# Binder side chains against a bacterial four-helix bundle

A surface that mixes oily and charged side chains poses a chemical problem: a binder must cover the nonpolar parts without stranding charges away from water or a partner. The target here, a four-helix bundle protein from Pseudomonadota, offers such a surface to an 89-residue helical minibinder. All structures and binding outcomes below come from computation, not experiment.

Target sequence: MGYIRPVDLEVYKRAFSVAIELHKLSLEWPKIEQYGGIADQIRRASKSICANLAEGLGKHMSAADKRKFVQIALGSAEETGVWLQFSVELGYLHASERERLAKEYGEICSMLYGLMQKIQ

Starting binder: MVEKELKKFKKAVRKRLKIIIKGLPKIKSPEARKKYVEKNFKILIKLRRKAFEKFDLDGKLARELLDFFKKVFDKLIEAFREVNKEKSK

In silico complex, binder last:
Amino acid sequence: MGYIRPVDLEVYKRAFSVAIELHKLSLEWPKIEQYGGIADQIRRASKSICANLAEGLGKHMSAADKRKFVQIALGSAEETGVWLQFSVELGYLHASERERLAKEYGEICSMLYGLMQKIQ
Amino acid sequence: MVEKELKKFKKAVRKRLKIIIKGLPKIKSPEARKKYVEKNFKILIKLRRKAFEKFDLDGKLARELLDFFKKVFDKLIEAFREVNKEKSK
Repeated sequence: MGYIRPVDLEVYKRAFSVAIELHKLSLEWPKIEQYGGIADQIRRASKSICANLAEGLGKHMSAADKRKFVQIALGSAEETGVWLQFSVELGYLHASERERLAKEYGEICSMLYGLMQKIQ
Repeated sequence: MVEKELKKFKKAVRKRLKIIIKGLPKIKSPEARKKYVEKNFKILIKLRRKAFEKFDLDGKLARELLDFFKKVFDKLIEAFREVNKEKSK
């Protein structure tokens, strides 16, 4: 049985790296956003990608469970994109940084979609 | 069967979005408008998560649902932006 640890997946590594970047960026946002606000939400959504990959791609998971968790990870990547757009509208994030990060999350979404297509 | 139930779900989400957008310009305070939009984004995100938990979607249907919610979120963001422009000094 060929098992690949979630942490060794390229999509996991990329999602982890950008989640850390967003954590650091969001620390600079207004205090009102740090507890229940946009900073809190974007940190949770971005990290949820890795958490759901780790849970869903665990050893001995059923195909149905794997698919469910990858679908949730996909949704979390799209949610992060929503919070990025909101952050620009509120003046917390420069548009050029949003564009760069949105491209990275686009790539992550594409990789997650490809992974989900391989689950039977 | 899943496509039929998903169609009903999307219709309910569209109805909610219309109500949210219709209510937005009625709010005069900028801070209240921000909180209103944030609250409704959270509600819509929860609805999306519930759909993925309830429906056993294949990759194609999951992509379609994600694209649907992207359009929903884009419409709410645009409505928020337009109201903010009308209130600018």

The binder approaches mainly through its second and third helices. Every substitution is in the binder, and each variant is compared with the baseline, the best design so far.

## 1. Position 58

Problem: Is D58->N good or bad for predicted binding?

Solution: Neither. Aspartate and asparagine both only graze target Q71 from a binder loop, so the charge seems to matter little. The baseline stays.

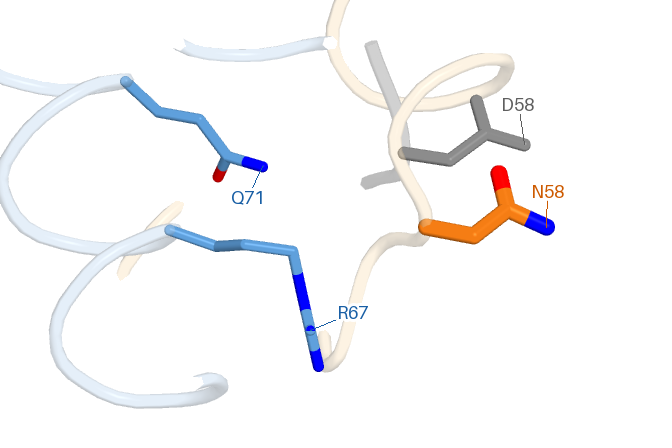
D58->N near target R67 and Q71, with the old side chain gray, the new one orange and target residues blue. Each close-up shows one of several predicted models, with close polar atoms joined by dashes; the discussion ignores those that don't recur across predictions.

## 2. Position 63

Problem: Is the R63->M variant predicted to bind more tightly than the baseline?

Solution: No, predicted binding is essentially unchanged. Arginine, on helix 3, rests against target Y113. Methionine keeps that contact and also reaches target M116, but the added nonpolar contact brings no clear benefit. R63 stays.

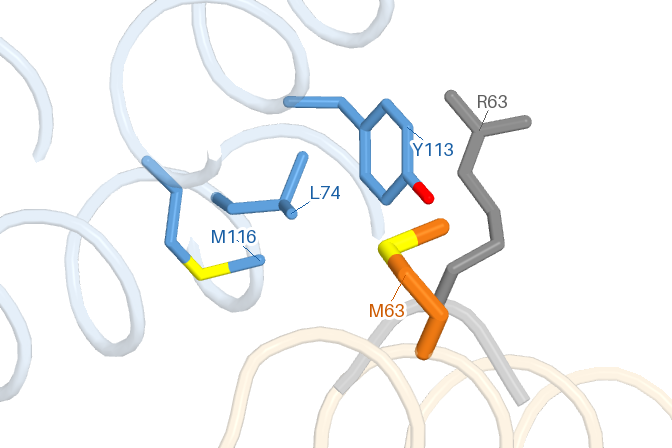
R63->M with target L74, Y113 and M116.

## 3. Positions 45 and 70

Problem: Would ordering I45->L + K70->R be expected to give me a better binder?

Solution: Yes, a better one by prediction. On helix 2, I45 lies against target E79 and W83, whereas leucine meets target G75 in a shifted pose. Neither residue at position 70, on helix 3, makes a lasting contact. Binder E38 gains a hydrogen bond to target Q41 and moves away from the like-charged target E33, which may help. Neither substitution can be credited alone, and both enter the baseline.

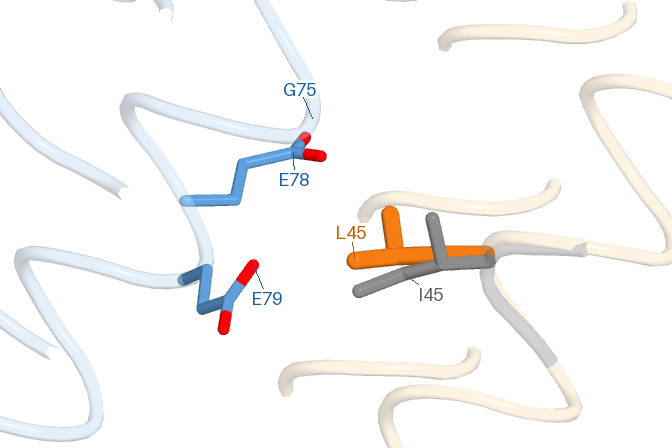
I45->L with target G75, E78 and E79, the old binder overlaid on the new pose.

## 4. Position 53

Problem: E53->R would impair predicted recognition of the target. True?

Solution: True. Glutamate, on helix 2, brushes target K68, while arginine finds no stable partner. The pose shifts, and binder E38 loses its hydrogen bond to target Q41. Placing a positive charge near a lysine is plausibly unfavorable, though the original contact is faint. E53 stays.

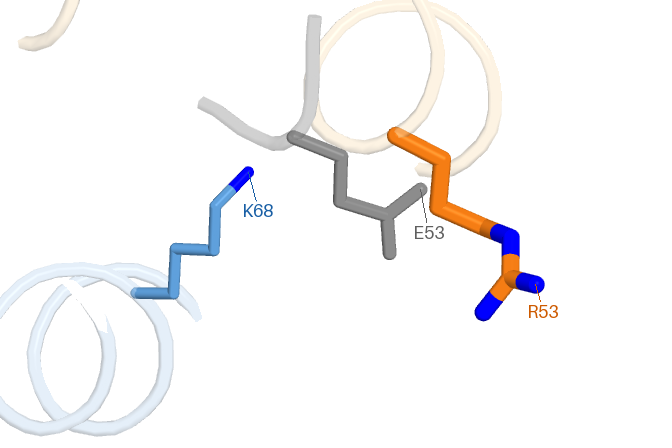
E53->R beside target K68.

## 5. Position 59

Problem: For modelled binding, is G59->V good or bad?

Solution: Bad. Glycine, at the start of helix 3, hardly reaches target R67. Valine touches target M116 and Q117, but the pose shifts and binder E38 again loses target Q41. A branched side chain may crowd this corner or restrict a backbone that needs glycine's freedom. G59 stays.

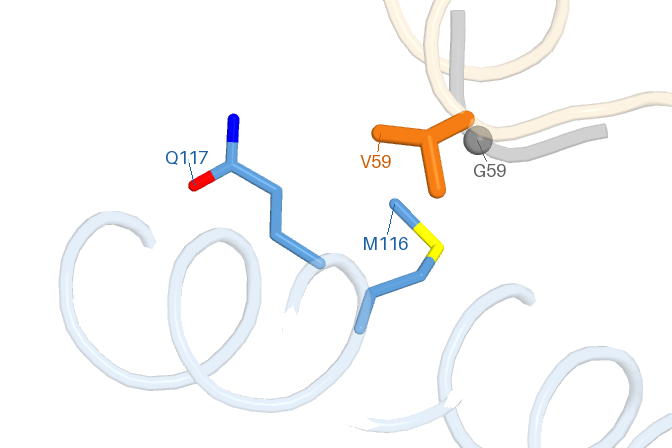
G59->V with target M116 and Q117, the old binder overlaid on the new pose.

## 6. Position 66

Problem: Does L66->K tighten predicted binding relative to the baseline?

Solution: No, predicted binding is far weaker. Leucine, on helix 3, nestles among target L74, Y113 and M116. With lysine, the binder cannot be placed reliably. The likely cost is burying a charge in a nonpolar patch. L66 stays.

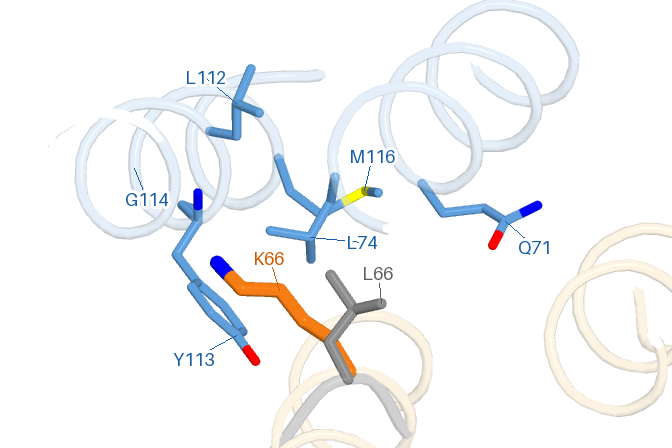
L66->K near target L74, Y113 and M116, the variant overlaid on the earlier pose.

## 7. Position 41

Problem: If I order F41->L, should I expect a better binder?

Solution: Yes, the prediction is a far better binder. In the baseline, this helix 2 phenylalanine sits against target E78, E79 and V82. The pose shifts, and leucine settles among target V82, W83 and F86. The smaller, more flexible side chain probably fits that hydrophobic cluster better. The gain comes even though binder E38 loses its hydrogen bond to target Q41 and returns near target E33, so those features alone do not decide outcomes. L41 joins the baseline.

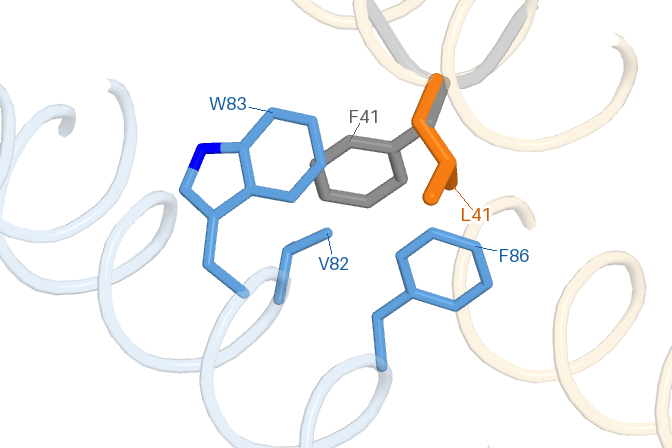
F41->L with target V82, W83 and F86, the old binder overlaid on the new pose.

## 8. Positions 45 and 80

Problem: L45->K + F80->N would harm modelled recognition. True?

Solution: True, and severely. L45 now lies against target E79 and W83, while F80, on helix 3, covers target F86, E89 and L90. The variant has no dependable bound arrangement. Both substitutions put polar groups where nonpolar ones were packing, so either or both could be responsible. The baseline stays.

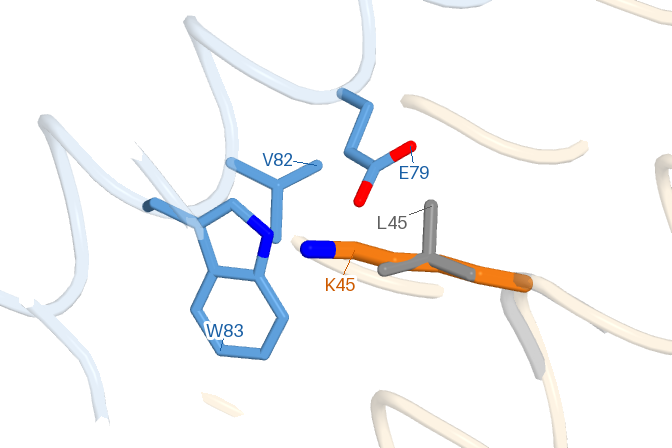
L45->K near target E79, V82 and W83, the variant overlaid on the earlier pose.

## 9. Positions 38 and 70

Problem: Is E38->P + R70->K good or bad for computed binding?

Solution: Very bad. Proline keeps the glutamate's contacts with target I38 and W83, adds target F86 and removes a negative charge near target E33. However, proline tends to distort helices, and binder K34 loses its salt bridge to target E33. Meanwhile R70, which in this baseline pairs with target E78, gives way to a lysine with no lasting partner. The blame cannot be divided, and neither substitution is kept.

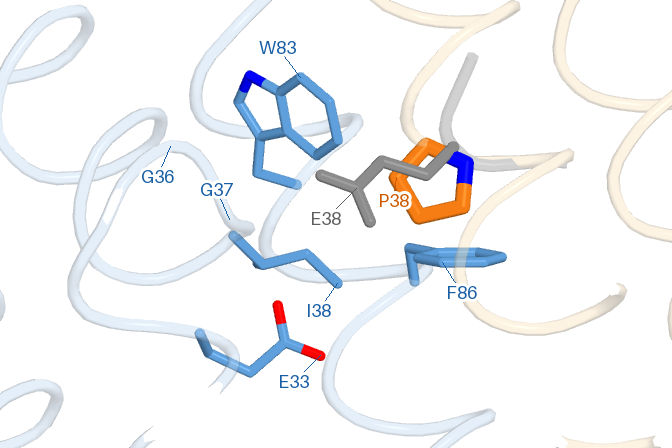
E38->P with target E33, I38, W83 and F86.

## 10. Positions 63 and 73

Problem: Is R63->Y + F73->W modelled to hold the target more tightly than the baseline does?

Solution: No, modelled binding is weaker. Tyrosine touches target Y113, as arginine does. Tryptophan, on helix 3, keeps the phenylalanine's contact with target V82 and adds packing and a hydrogen bond to target E78. These contacts do not explain the decline, although extra bulk is a possibility. Neither substitution is kept.

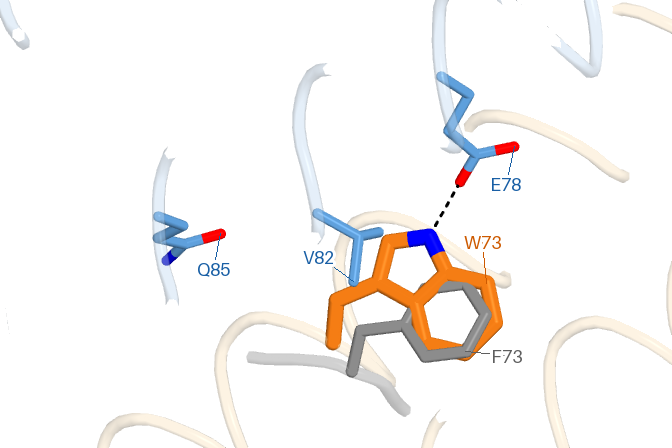
F73->W with target E78, V82 and Q85.

## 11. Positions 42 and 77

Problem: Would ordering K42->N + I77->L improve on my current binder, going by prediction?

Solution: No, the predicted binder is equivalent. On helix 2, asparagine trades the lysine's hydrogen bond to the backbone of target G36 for one to target Q41, and stays against target W83. On helix 3, leucine retains target Q85 and F86 but loses target E89. Similar interactions seem to replace the old ones. The baseline stays.

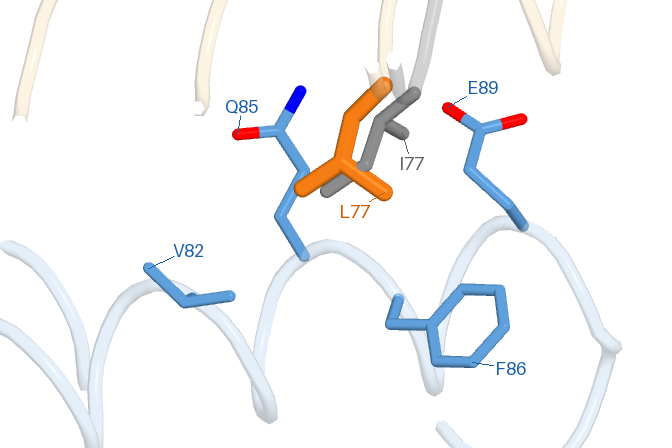
I77->L with target V82, Q85, F86 and E89.

## 12. Positions 41 and 48

Problem: L41->F + R48->M would weaken computed recognition. True?

Solution: True, by a wide margin. Phenylalanine keeps target V82 and F86 but loses the leucine's contact with target W83. Methionine, on helix 2, gives up the arginine's hydrogen bond to the backbone of target G75 and lies along target G75 and E78. Variant 7 makes phenylalanine a suspect, but this pair cannot show what methionine does alone. The baseline stays.

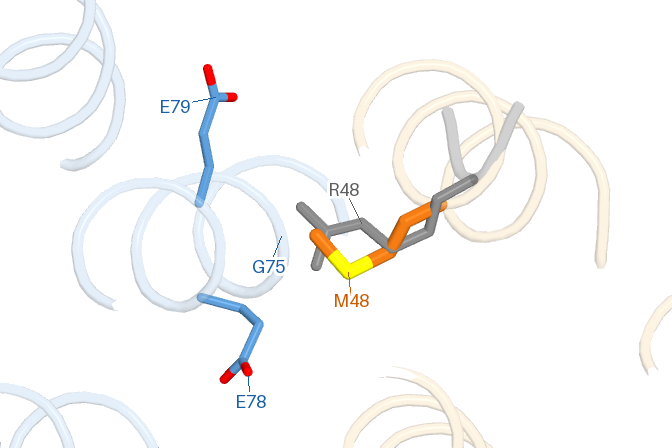
R48->M with target G75, E78 and E79.

## 13. Position 89

Problem: Good or bad for predicted binding: K89->Q?

Solution: Neither good nor bad. This is the binder's last residue, and neither side chain engages the target consistently, which probably explains the indifference. K89 stays.

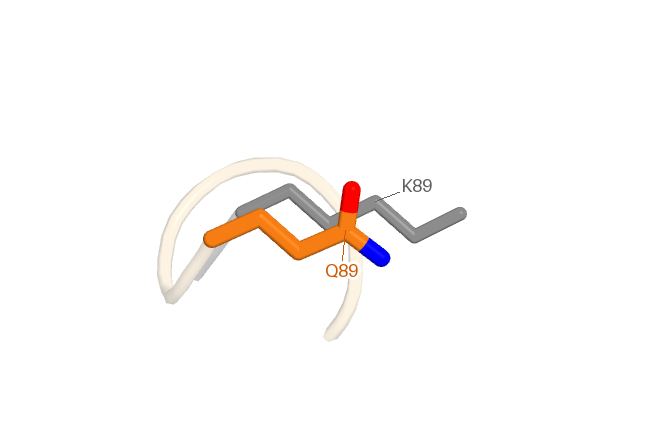
K89->Q, with no target residue close enough to draw.

## 14. Positions 34 and 42

Problem: Does the K34->N + K42->H variant have higher predicted affinity than the baseline?

Solution: No, predicted affinity is about the same. Asparagine, on helix 2, keeps contact with target L90 but loses the salt bridge to target E33. Histidine drops the hydrogen bond to target G36 and only skims target Q41 and W83. These polar links appear dispensable, although a new contact between binder E38 and target F86 may compensate. Both lysines stay.

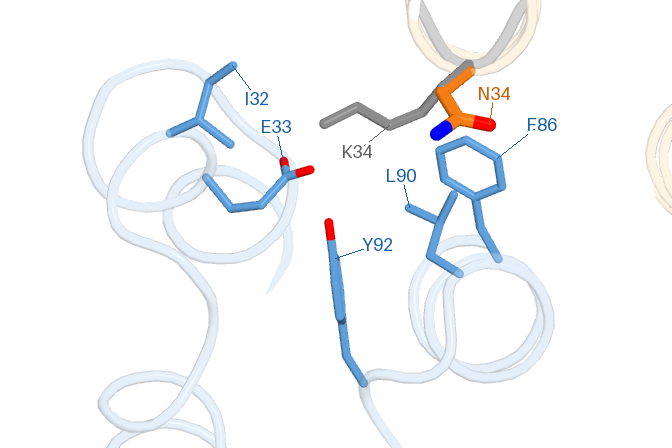
K34->N with target E33, F86, L90 and Y92.

## 15. Positions 41 and 70

Problem: Would an order for L41->F + R70->K get me a better binder, as modelled?

Solution: No, the modelled binder is far worse. Phenylalanine again lacks the contact with target W83, and lysine again lacks the salt bridge to target E78. The pose shifts, and binder L45 also leaves target W83. Each substitution undoes part of an earlier gain, but their shares of this loss are unknown. The baseline stays.

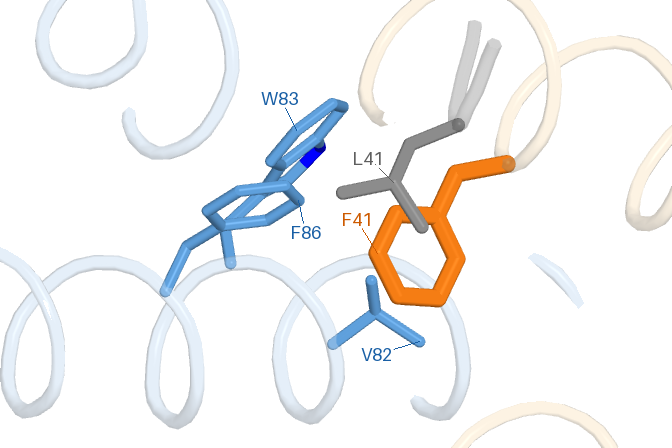
L41->F with target V82, W83 and F86.

## 16. Position 45

Problem: L45->I would impair predicted recognition. True?

Solution: Not true; predicted recognition holds steady. Both isomers lie against target E79 and W83, so branching seems unimportant here. This hints that R70 drives the gain in variant 3, although the baseline has changed since then. L45 stays.

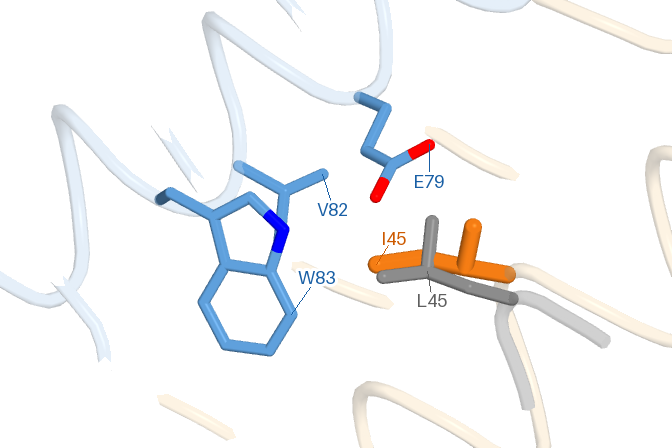
L45->I with target E79, V82 and W83.

## 17. Positions 74 and 80

Problem: Is D74->E + F80->I good or bad for modelled binding?

Solution: Very bad. D74, on helix 3, makes only glancing contact with target Q85, whereas F80 spreads over target F86, E89 and L90. No trustworthy complex emerges for the variant. Together with variant 8, this suggests that position 80 needs a large aromatic ring, though it is never changed alone. The baseline stays.

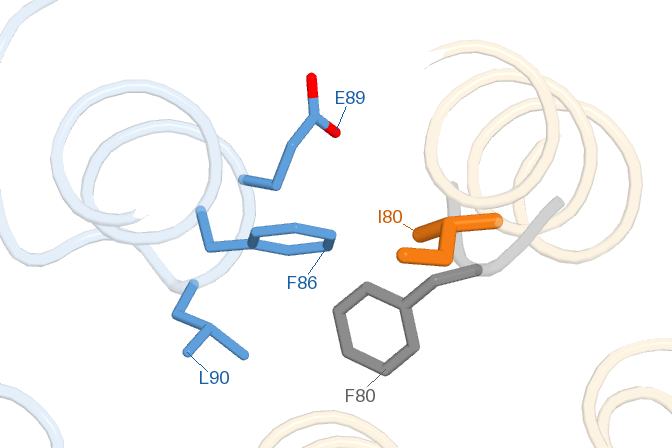
F80->I with target F86, E89 and L90.

## 18. Position 48

Problem: Is the R48->M variant predicted to bind more tightly than the baseline?

Solution: Yes, predicted binding is far tighter. Arginine touches target G75 and hydrogen-bonds to its backbone, while methionine lies across target G75 and E78. Binder L45 gains target V82, binder E38 gains target F86, and the backbone of binder F52 hydrogen-bonds to target Q71. Glycine leaves an open patch on the target helix, which a flexible, uncharged chain may cover more cheaply than arginine. The result also points to F41 as the liability in variant 12. M48 joins the baseline.

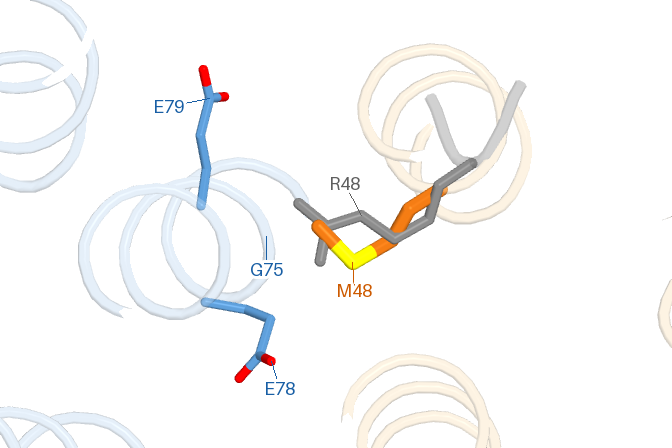
R48->M with target G75, E78 and E79.

## What this target wants from a binder

The best design carries F41->L + I45->L + R48->M + K70->R. It is predicted to bind far better than the starting binder, with a confidently modelled interface.

Final binder: MVEKELKKFKKAVRKRLKIIIKGLPKIKSPEARKKYVEKNLKILLKLMRKAFEKFDLDGKLARELLDFFRKVFDKLIEAFREVNKEKSK

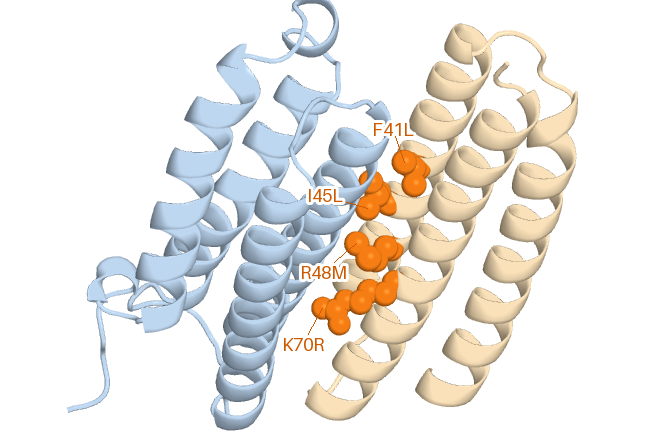
The final complex, with the target pale blue, the binder pale orange and side chains that differ from the start as orange spheres.

The predictions favor a well-fitted nonpolar center. Binder position 41 prefers leucine to phenylalanine against target V82, W83 and F86, position 45 accepts leucine or isoleucine, and position 48 prefers methionine over target G75. On helix 3, L66 suits the patch around target L74. Paired substitutions also support, less firmly, F80 against target F86 and L90, and R70 as the partner of target E78.

Around that center, binder positions 34, 42, 58, 63, 77 and 89 tolerate some change with little predicted effect. The predictions argue against lysine at 66, valine at 59 and arginine at 53. Proline at 38, lysine at 45, smaller residues at 80 and the bulky aromatic pair at 63 and 73 also warrant caution, although none of these substitutions is tested alone. Extra contacts by themselves do not ensure better predicted binding.